Editing a minibinder against a VOC domain-containing protein

The target, a VOC domain-containing protein from Pseudoalteromonadaceae: MRYLKTIIYVDNVEEVLDFYYQAFGLSAVEFTESADYGELNTGQVTLGFASHPYAQAQFKQSYIRSQPKQPALGFELTMLCNNVSESYDKAVAAGAEPLMPPCSKNEHTQAYVRAIDGTLVALVS

The starting binder, 89 residues long: DDLDDADFEEAARIFANSDNEKVRRFFRVFEHFWDLFRAGNLDNPRDALTQLRYLRFKLRRIYNSGGITEEQYRFMLRVLERLFERLSQ

Modelled complex:
């Protein structure tokens, strides 16, 4: 068995793909003609986004939808950065919600934002 | 050489201040790409070509929805195709 990809279910796939490119430099590498599914190149494991109707067509179980104005779901994405302060500023300028400003300890810098889909994102060096 | 700031300025005139939010969002994504291209900061040519395909996809969607005219579509498509050719070396 191999871990293939992570999929985050979102309200608007195209807006989220655009956000992740502007905020973190992750390019869209796969997307459907109806724009209800897309994938980002992370340089590692594939990160995908799907619409709620796309997900519900695959399975009938309900789930808690990630929303920027609700408590975050219990997972995070961690982004390795060359410069956390610059990456944090770019993410906020692209529409991310600031959570924890850049803080340095023992030659490591860390910050947190929420993506426009409500996902917790750690920026680390 | 056949891509310059005049092409960017024309794209900005058409797309940046459109009444259509999808058209304005297209331009913000394109502007981000253009700034990296002009600065020589496109680190991975394969990723850059993939992003251009995505921009072309977005452009077609706003054209099909009536957000831009055929002339505006053809202009912008030509800009994206020249970028693609430049980066495919």
């Amino acid at each position: 068995m191999r871990y293939l990809k992570t999929i985050i279910y979102v309200d608007n796939v195209e807006e989220v793909l655009d956000f992740y490119y502007q905020a973190f430099g992750l390019s869209a590498v796969e997307f459907t003609e109806s724009a209800d599914y897309g994938e980002l190149n992370t340089g590692q494991v594939t990160l995908g986004f799907a619409s709620h109707p796309y997900a519900q067509a695959q399975f009938k179980q309900s789930y808690i939808r990630s929303q920027p104005k609700q408590p975050a779901l219990g997972f995070e994405l961690t982004m390795l950065c060359n410069n956390v302060s610059e990456s944090y500023d770019k993410a906020v300028a692209a529409g991310a919600e600031p959570l924890m400003p850049p803080c340095s300890k023992n030659e490591h810098t860390q910050a947190y934002v929420r993506a426009i889909d409500g996902t917790l994102v750690a920026l680390v060096s | 050489d056949d891509l310059d700031d005049a092409d960017f300025e024309e794209a900005a005139r058409i797309f940046a201040n459109s009444d259509n939010e999808k058209v304005r969002r297209f331009f913000r994504v394109f502007e981000h790409f253009w700034d990296l291209f002009r600065a020589g900061n496109l680190d991975n040519p394969r990723d850059a070509l993939t992003q251009l395909r995505y921009l072309r996809f977005k452009l077609r969607r706003i054209y099909n929805s009536g957000g831009i005219t055929e002339e505006q579509y053809r202009f912008m498509l030509r800009v994206l195709e020249r970028l693609f050719e430049r980066l495919s070396q």

The site on the target combines a helix bearing Glu14, Glu15, Leu17, Asp18, Tyr21 and Gln22 with a stretch of loop and strand that includes Ser27, Ala28, Val29, Phe31, Glu33 and Ala35, with Asn41 nearby. The binder meets this mix of acidic and nonpolar groups with its second and third helices.

All structures and effects on binding here are computed, not measured. Each candidate edits the parent, the best binder at that point.

Problem: Describe the change in predicted affinity resulting from Asp47→Ser.

Solution: Predicted affinity holds steady, and the parent stays. On binder helix 3, Asp47 hydrogen-bonds to target Asn41, whereas serine bonds to target Ser27. One polar contact appears to be worth about as much as the other.

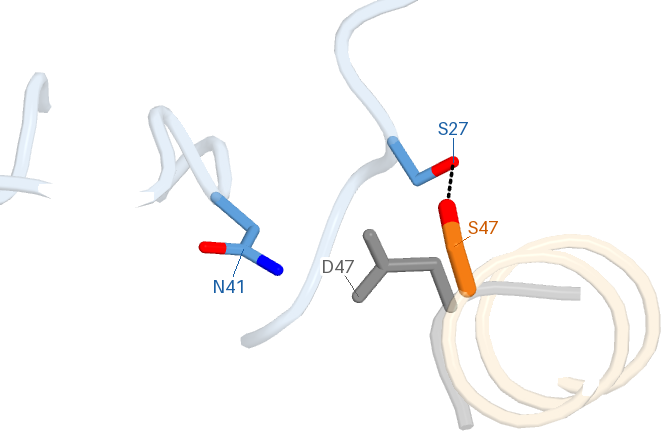
Asp47→Ser, with the old side chain in gray, the new one in orange, and target Ser27 and Asn41 in blue. The close-ups each come from a single predicted structure, whose polar contacts are dashed; a bond that most other predictions lack is treated as absent in the text.

Problem: True or false: Thr50→Ser + Tyr54→Trp strengthens predicted binding.

Solution: True, predicted binding improves greatly, and this candidate becomes the parent. On helix 3, serine rests against target Val29 just as threonine does. Tryptophan preserves tyrosine's packing with target Leu17, Ala28 and Phe31 and its hydrogen bond to Asp18, while also reaching Glu14. The larger ring plausibly covers more surface without giving up a hydrogen-bond donor, though the two edits are not tested separately.

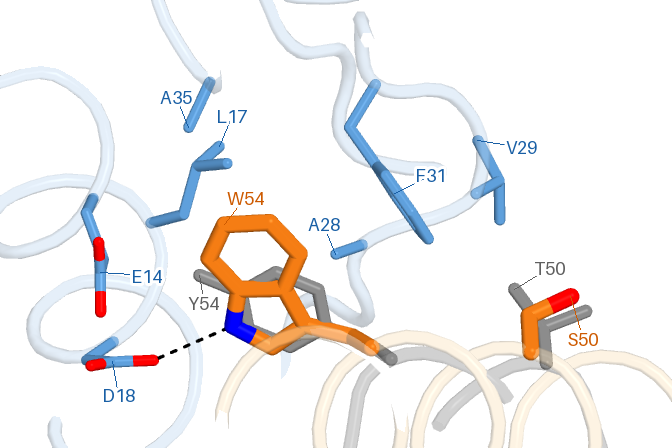
Thr50→Ser + Tyr54→Trp among target Glu14, Leu17, Asp18, Ala28, Val29 and Phe31.

Problem: Val29→Arg + Asp47→Trp: good idea or bad idea for binding?

Solution: Bad idea; predicted binding drops, and neither edit is kept. On helix 2, arginine replaces valine's packing against target Asp18 with a salt bridge and still touches Tyr21. Trp47 only grazes the target, giving up the hydrogen bond to its Asn41, and binder Arg25 loses its salt bridge to target Glu15. These losses may outweigh the gains, which include new contacts between binder Arg53 and target Phe31.

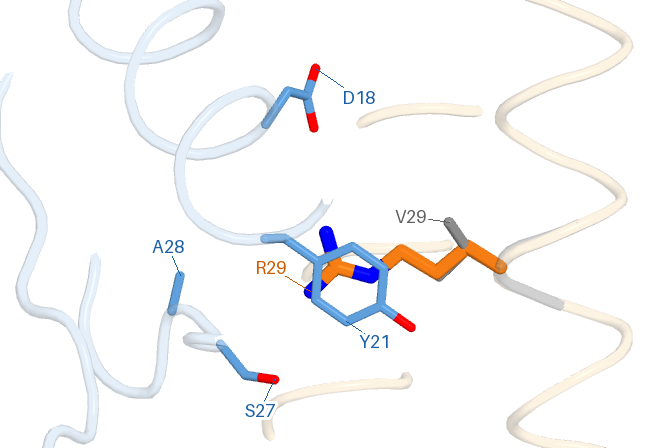
Val29→Arg near target Asp18 and Tyr21, with the old binder laid onto the new pose.

Problem: After Ser50→Met + Trp54→Asn, is the binder expected to bind more or less avidly?

Solution: Far less avidly, by prediction, so the parent stands. The candidate cannot be placed reliably on the target, leaving its contacts unknown. Small, polar asparagine is unlikely to replace tryptophan's broad cover of target Leu17, Ala28 and Phe31, but the longer side chain at binder position 50 may also contribute.

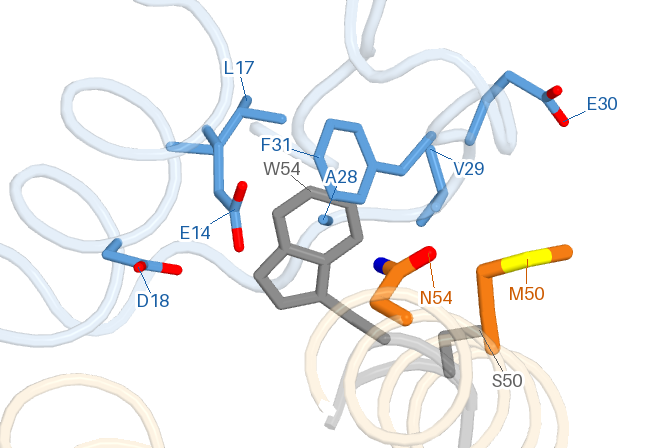
Ser50→Met + Trp54→Asn with target Leu17, Asp18, Ala28, Val29 and Phe31.

Problem: Assume Gln51→Trp is introduced. Is binding predicted to drop?

Solution: Yes, it is predicted to drop steeply, and the edit is discarded. On helix 3, Gln51 lies against target Tyr21 and hydrogen-bonds to the backbone of Ala28. Tryptophan touches target Tyr21 and Asp18 but lacks that bond, and binder Val29 loses contact with Tyr21. The position seems to suit a slender polar group better than a bulky ring.

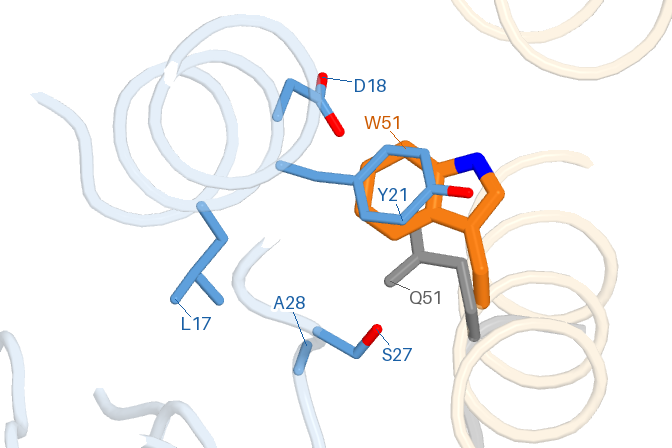
Gln51→Trp beside target Asp18, Tyr21 and Ala28.

Problem: Describe what Phe33→Ile does to predicted affinity.

Solution: Predicted affinity falls, so Phe33 stays. This helix 2 residue only brushes target Tyr21, and isoleucine actually makes fuller contact, so local packing does not explain the result. Shifts elsewhere may matter: although some contacts form, the binder loses its salt bridge to target Glu15, its hydrogen bond to target Asn41, and Ser50's contact with target Val29.

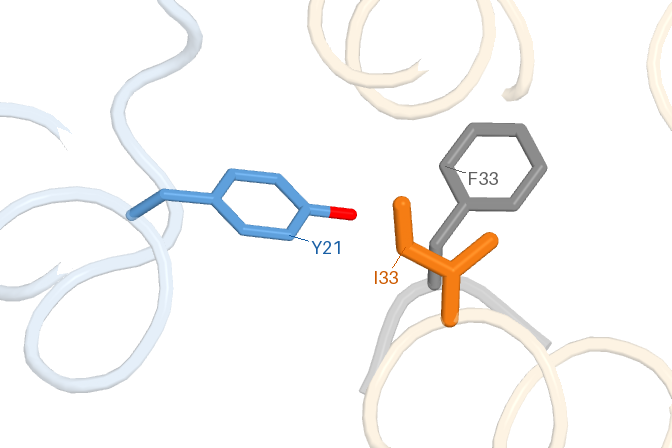
Phe33→Ile next to target Tyr21.

Problem: True or false: Leu36→Phe + Phe57→Thr strengthens predicted binding.

Solution: False; predicted binding is essentially unchanged, and the parent is retained. Leu36 on helix 2 scarcely reaches target Tyr21, and phenylalanine there finds no lasting partner. On helix 3, Phe57 spans target Phe31, Glu33 and Ala35, while threonine keeps only Phe31. Neighbors may compensate, as binder Trp54 now touches target Ala35 and binder Arg61 bonds to the backbone of target Ser34.

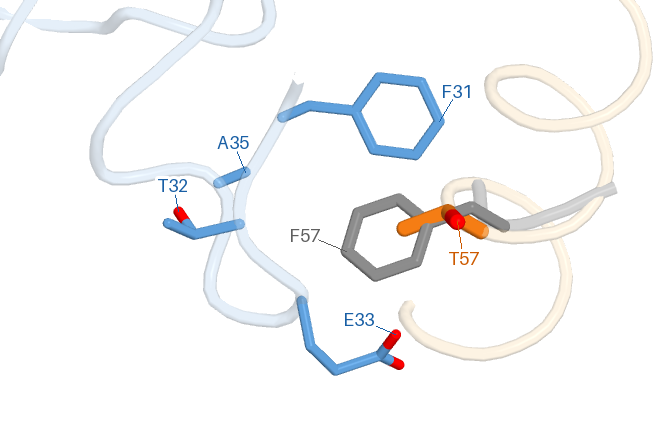
Phe57→Thr with target Phe31, Thr32, Glu33 and Ala35.

Problem: How about Gln51→Phe + Arg61→Met: good idea or bad idea?

Solution: Bad idea; modelled binding drops sharply, and the pair is set aside. The binder sits differently on the target. Phe51 lacks glutamine's bond to target Ala28 and only skims Tyr21. Further along helix 3, Met61 touches target Glu14 and Ala35 but, being uncharged, cannot keep arginine's salt bridge to Glu14. Either lost polar contact could be responsible.

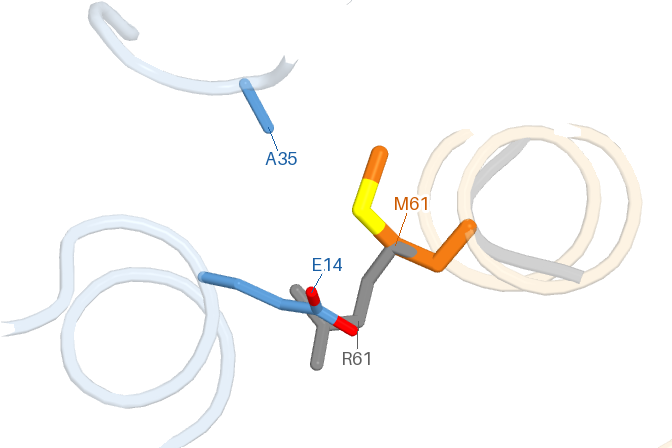
Arg61→Met near target Glu14 and Ala35, with the old binder overlaid on the new pose.

Problem: After Lys22→Arg + His32→Gln, does the modelled binder bind more or less avidly?

Solution: More avidly, the prediction suggests, and both helix 2 edits pass into the new parent. Binder Lys22 has no stable target contact, whereas arginine forms a salt bridge with target Glu14. Gln32 retains histidine's packing against target Tyr21 and Gln22 and adds a hydrogen bond to the Tyr21 backbone. Together these gains apparently outweigh a lost salt bridge between binder Arg25 and target Glu15.

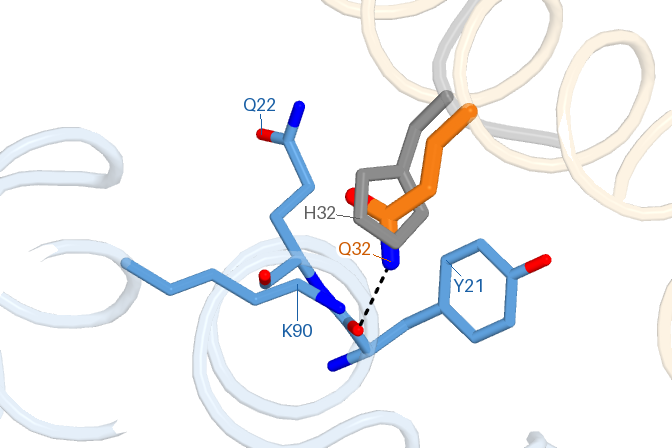
His32→Gln with target Tyr21, Gln22 and Lys90.

Problem: Assume Asp47→Ile is introduced. Is binding predicted to drop?

Solution: No, it is predicted to rise, and this candidate becomes the parent. Aspartate touches target Ser27 and hydrogen-bonds to Asn41. Isoleucine gives up that bond and nestles against target Val29 and Asn41. Since serine makes little difference here, the benefit probably comes from nonpolar packing more than from removing the charge.

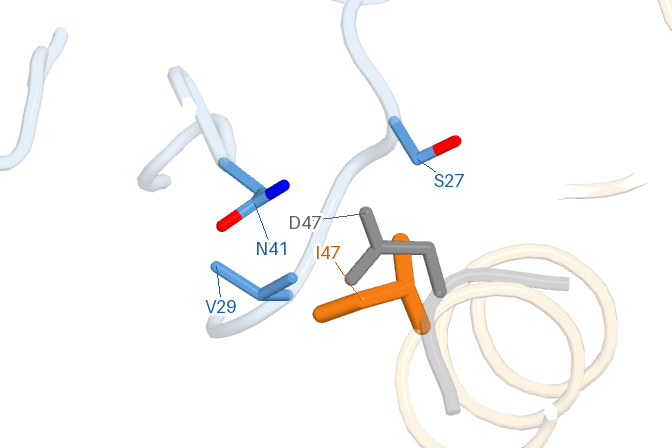
Asp47→Ile beside target Ser27, Val29 and Asn41.

Problem: Describe the change in predicted affinity resulting from Gln51→Glu + Phe57→Leu.

Solution: Predicted affinity stays level, and neither edit is adopted. Glutamate, shaped much like glutamine, keeps the contacts with target Tyr21 and Ser27 and a hydrogen bond to the Ala28 backbone. Leucine holds target Phe31 and Glu33 but releases Ala35, which binder Trp54 and Arg61 pick up. The interface is largely preserved, which fits the outcome.

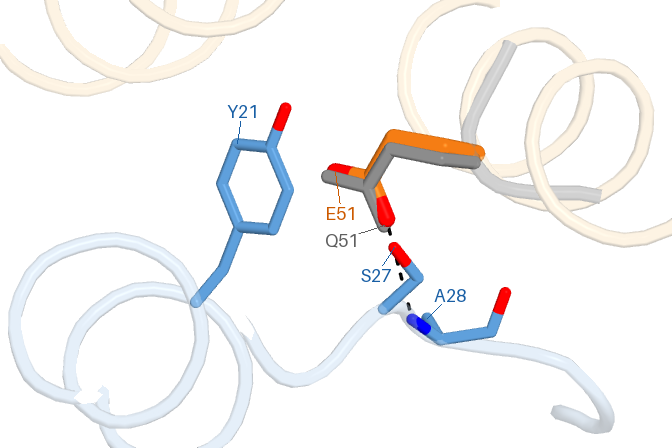
Gln51→Glu with target Tyr21, Ser27 and Ala28.

Problem: True or false: Phe33→His + Asp43→Pro strengthens predicted binding.

Solution: False; predicted binding gets much weaker, and the parent remains. In this parent, the backbone of Phe33 hydrogen-bonds to target Tyr21, and histidine also bonds to that residue. Asp43, in a binder loop, has a hydrogen bond to target Ser27 that proline loses. Proline could also constrain the loop, but the cost cannot be assigned to one edit.

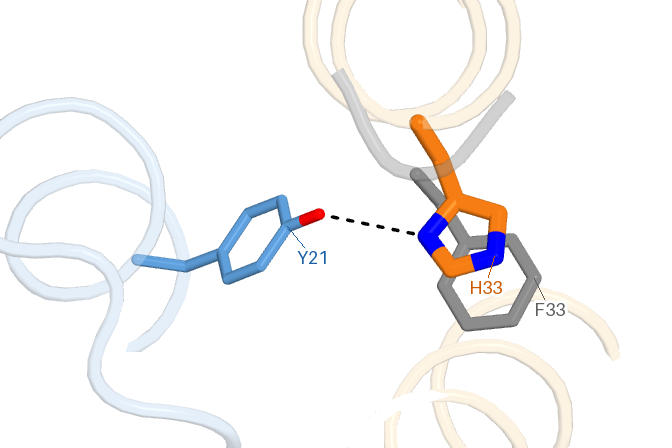
Phe33→His next to target Tyr21.

Problem: Arg61→Phe: good idea or bad idea for binding?

Solution: Bad idea; predicted binding falls a long way, so Arg61 stays. No trustworthy bound arrangement emerges for this candidate. Phenylalanine cannot reproduce arginine's salt bridge to target Glu14, and methionine also loses it in an earlier pair, suggesting that positive charge matters beside this acidic patch.

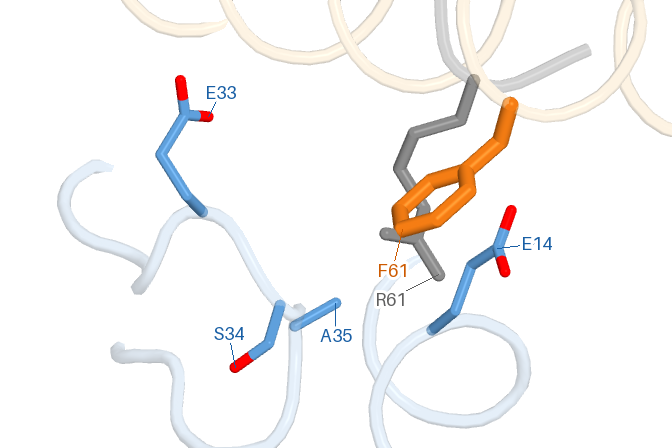
Arg61→Phe with target Glu14, Glu33, Ser34 and Ala35.

Problem: After Trp54→Met + Phe57→Trp, is the binder expected to bind more or less avidly?

Solution: Much less avidly, as computed, and the parent is unchanged. Met54 retains target Leu17 and Phe31 but loses Glu14, Ala28 and the hydrogen bond to Asp18. Trp57 keeps phenylalanine's contacts, adding target Glu14 and a bond to the Glu33 backbone. A tryptophan one helical turn away seems to be no substitute for one at binder position 54.

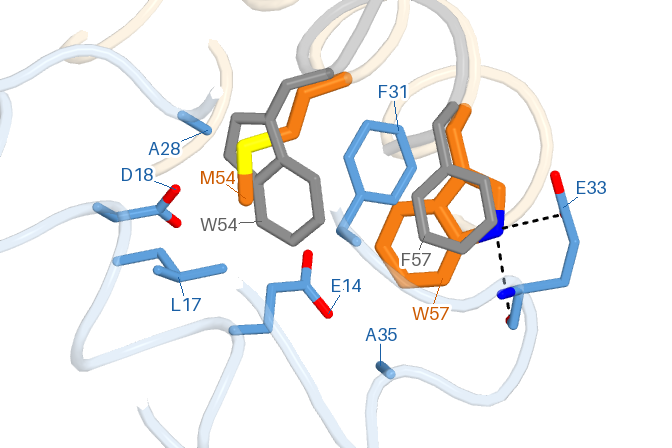
Trp54→Met + Phe57→Trp among target Glu14, Leu17, Asp18, Phe31 and Glu33.

Problem: Assume Arg28→Ile + Ile47→Ala is introduced. Is binding predicted to drop?

Solution: Yes, a large drop is predicted, and both edits are left behind. Position 28 on helix 2 hardly meets target Gln22 with either side chain. Ala47 bonds through its backbone to target Ser27 but loses isoleucine's packing with target Val29 and Asn41. Binder Arg25 also loses its salt bridge to target Asp18. Reduced packing and less positive charge near an acidic surface may both contribute.

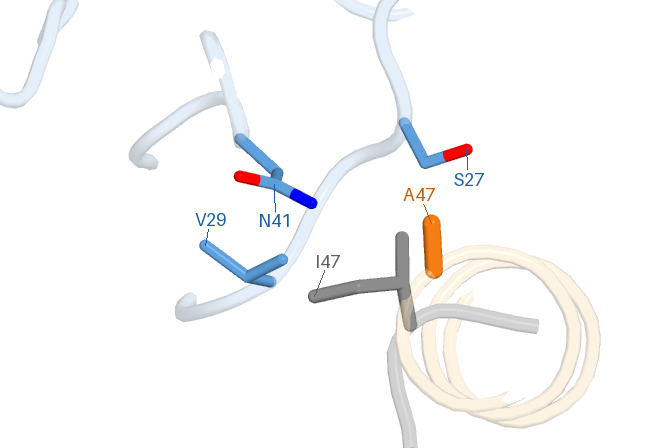
Ile47→Ala with target Ser27, Val29 and Asn41.

Problem: Describe how predicted affinity responds to Phe33→Lys.

Solution: Predicted affinity falls heavily, and the edit is not kept. The parent's residue 33 bonds to target Tyr21 through its backbone, while the lysine candidate's placement is too uncertain to read contacts from. Isoleucine, histidine (in a pair) and lysine all fare worse, so phenylalanine may help support the binder's own shape, though the contacts do not establish this.

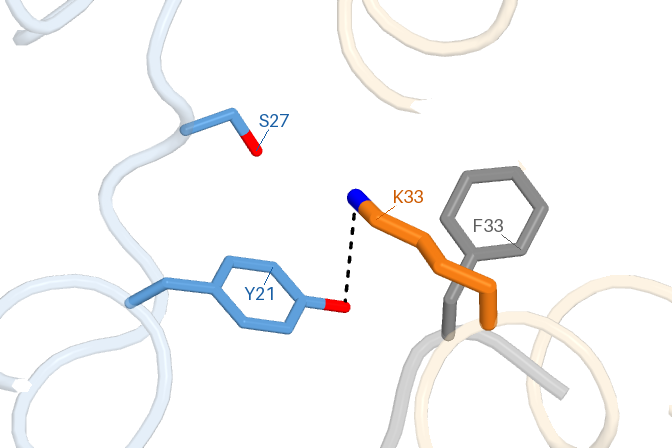
Phe33→Lys with target Tyr21 and Ser27.

The best design overall carries Lys22→Arg + His32→Gln + Asp47→Ile + Thr50→Ser + Tyr54→Trp. It is predicted to bind far better than the starting binder, and its interface is modelled with confidence.

Its sequence: DDLDDADFEEAARIFANSDNERVRRFFRVFEQFWDLFRAGNLDNPRIALSQLRWLRFKLRRIYNSGGITEEQYRFMLRVLERLFERLSQ

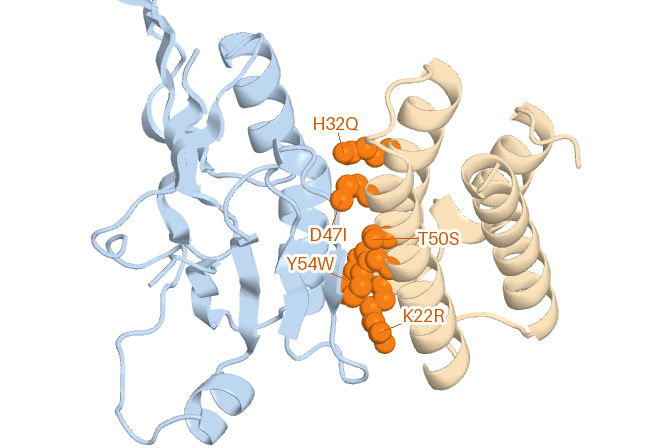
The whole final complex, with the target in pale blue, the binder in pale orange, and side chains that differ from the start as orange spheres.

For this target, the predictions favor a binder whose helix 3 combines nonpolar packing with hydrogen bonds. Tryptophan at 54 covers target Leu17, Ala28 and Phe31 while bonding to Asp18, and a branched nonpolar isoleucine at 47 meets target Val29. Position 51 suits a glutamine-shaped side chain that reaches the backbone of target Ala28. Position 57 looks more forgiving, accepting leucine or threonine in paired edits.

Around that core, the predictions favor positive side chains at binder positions 22, 25, 58 and 61, facing target Glu14, Glu15 and Asp18, along with glutamine at 32 and phenylalanine at 33 beside target Tyr21. They argue against aromatic bulk at binder position 51, an uncharged residue at 61 and replacing Phe33. On the evidence of paired edits, they also disfavor shrinking Trp54 or Ile47.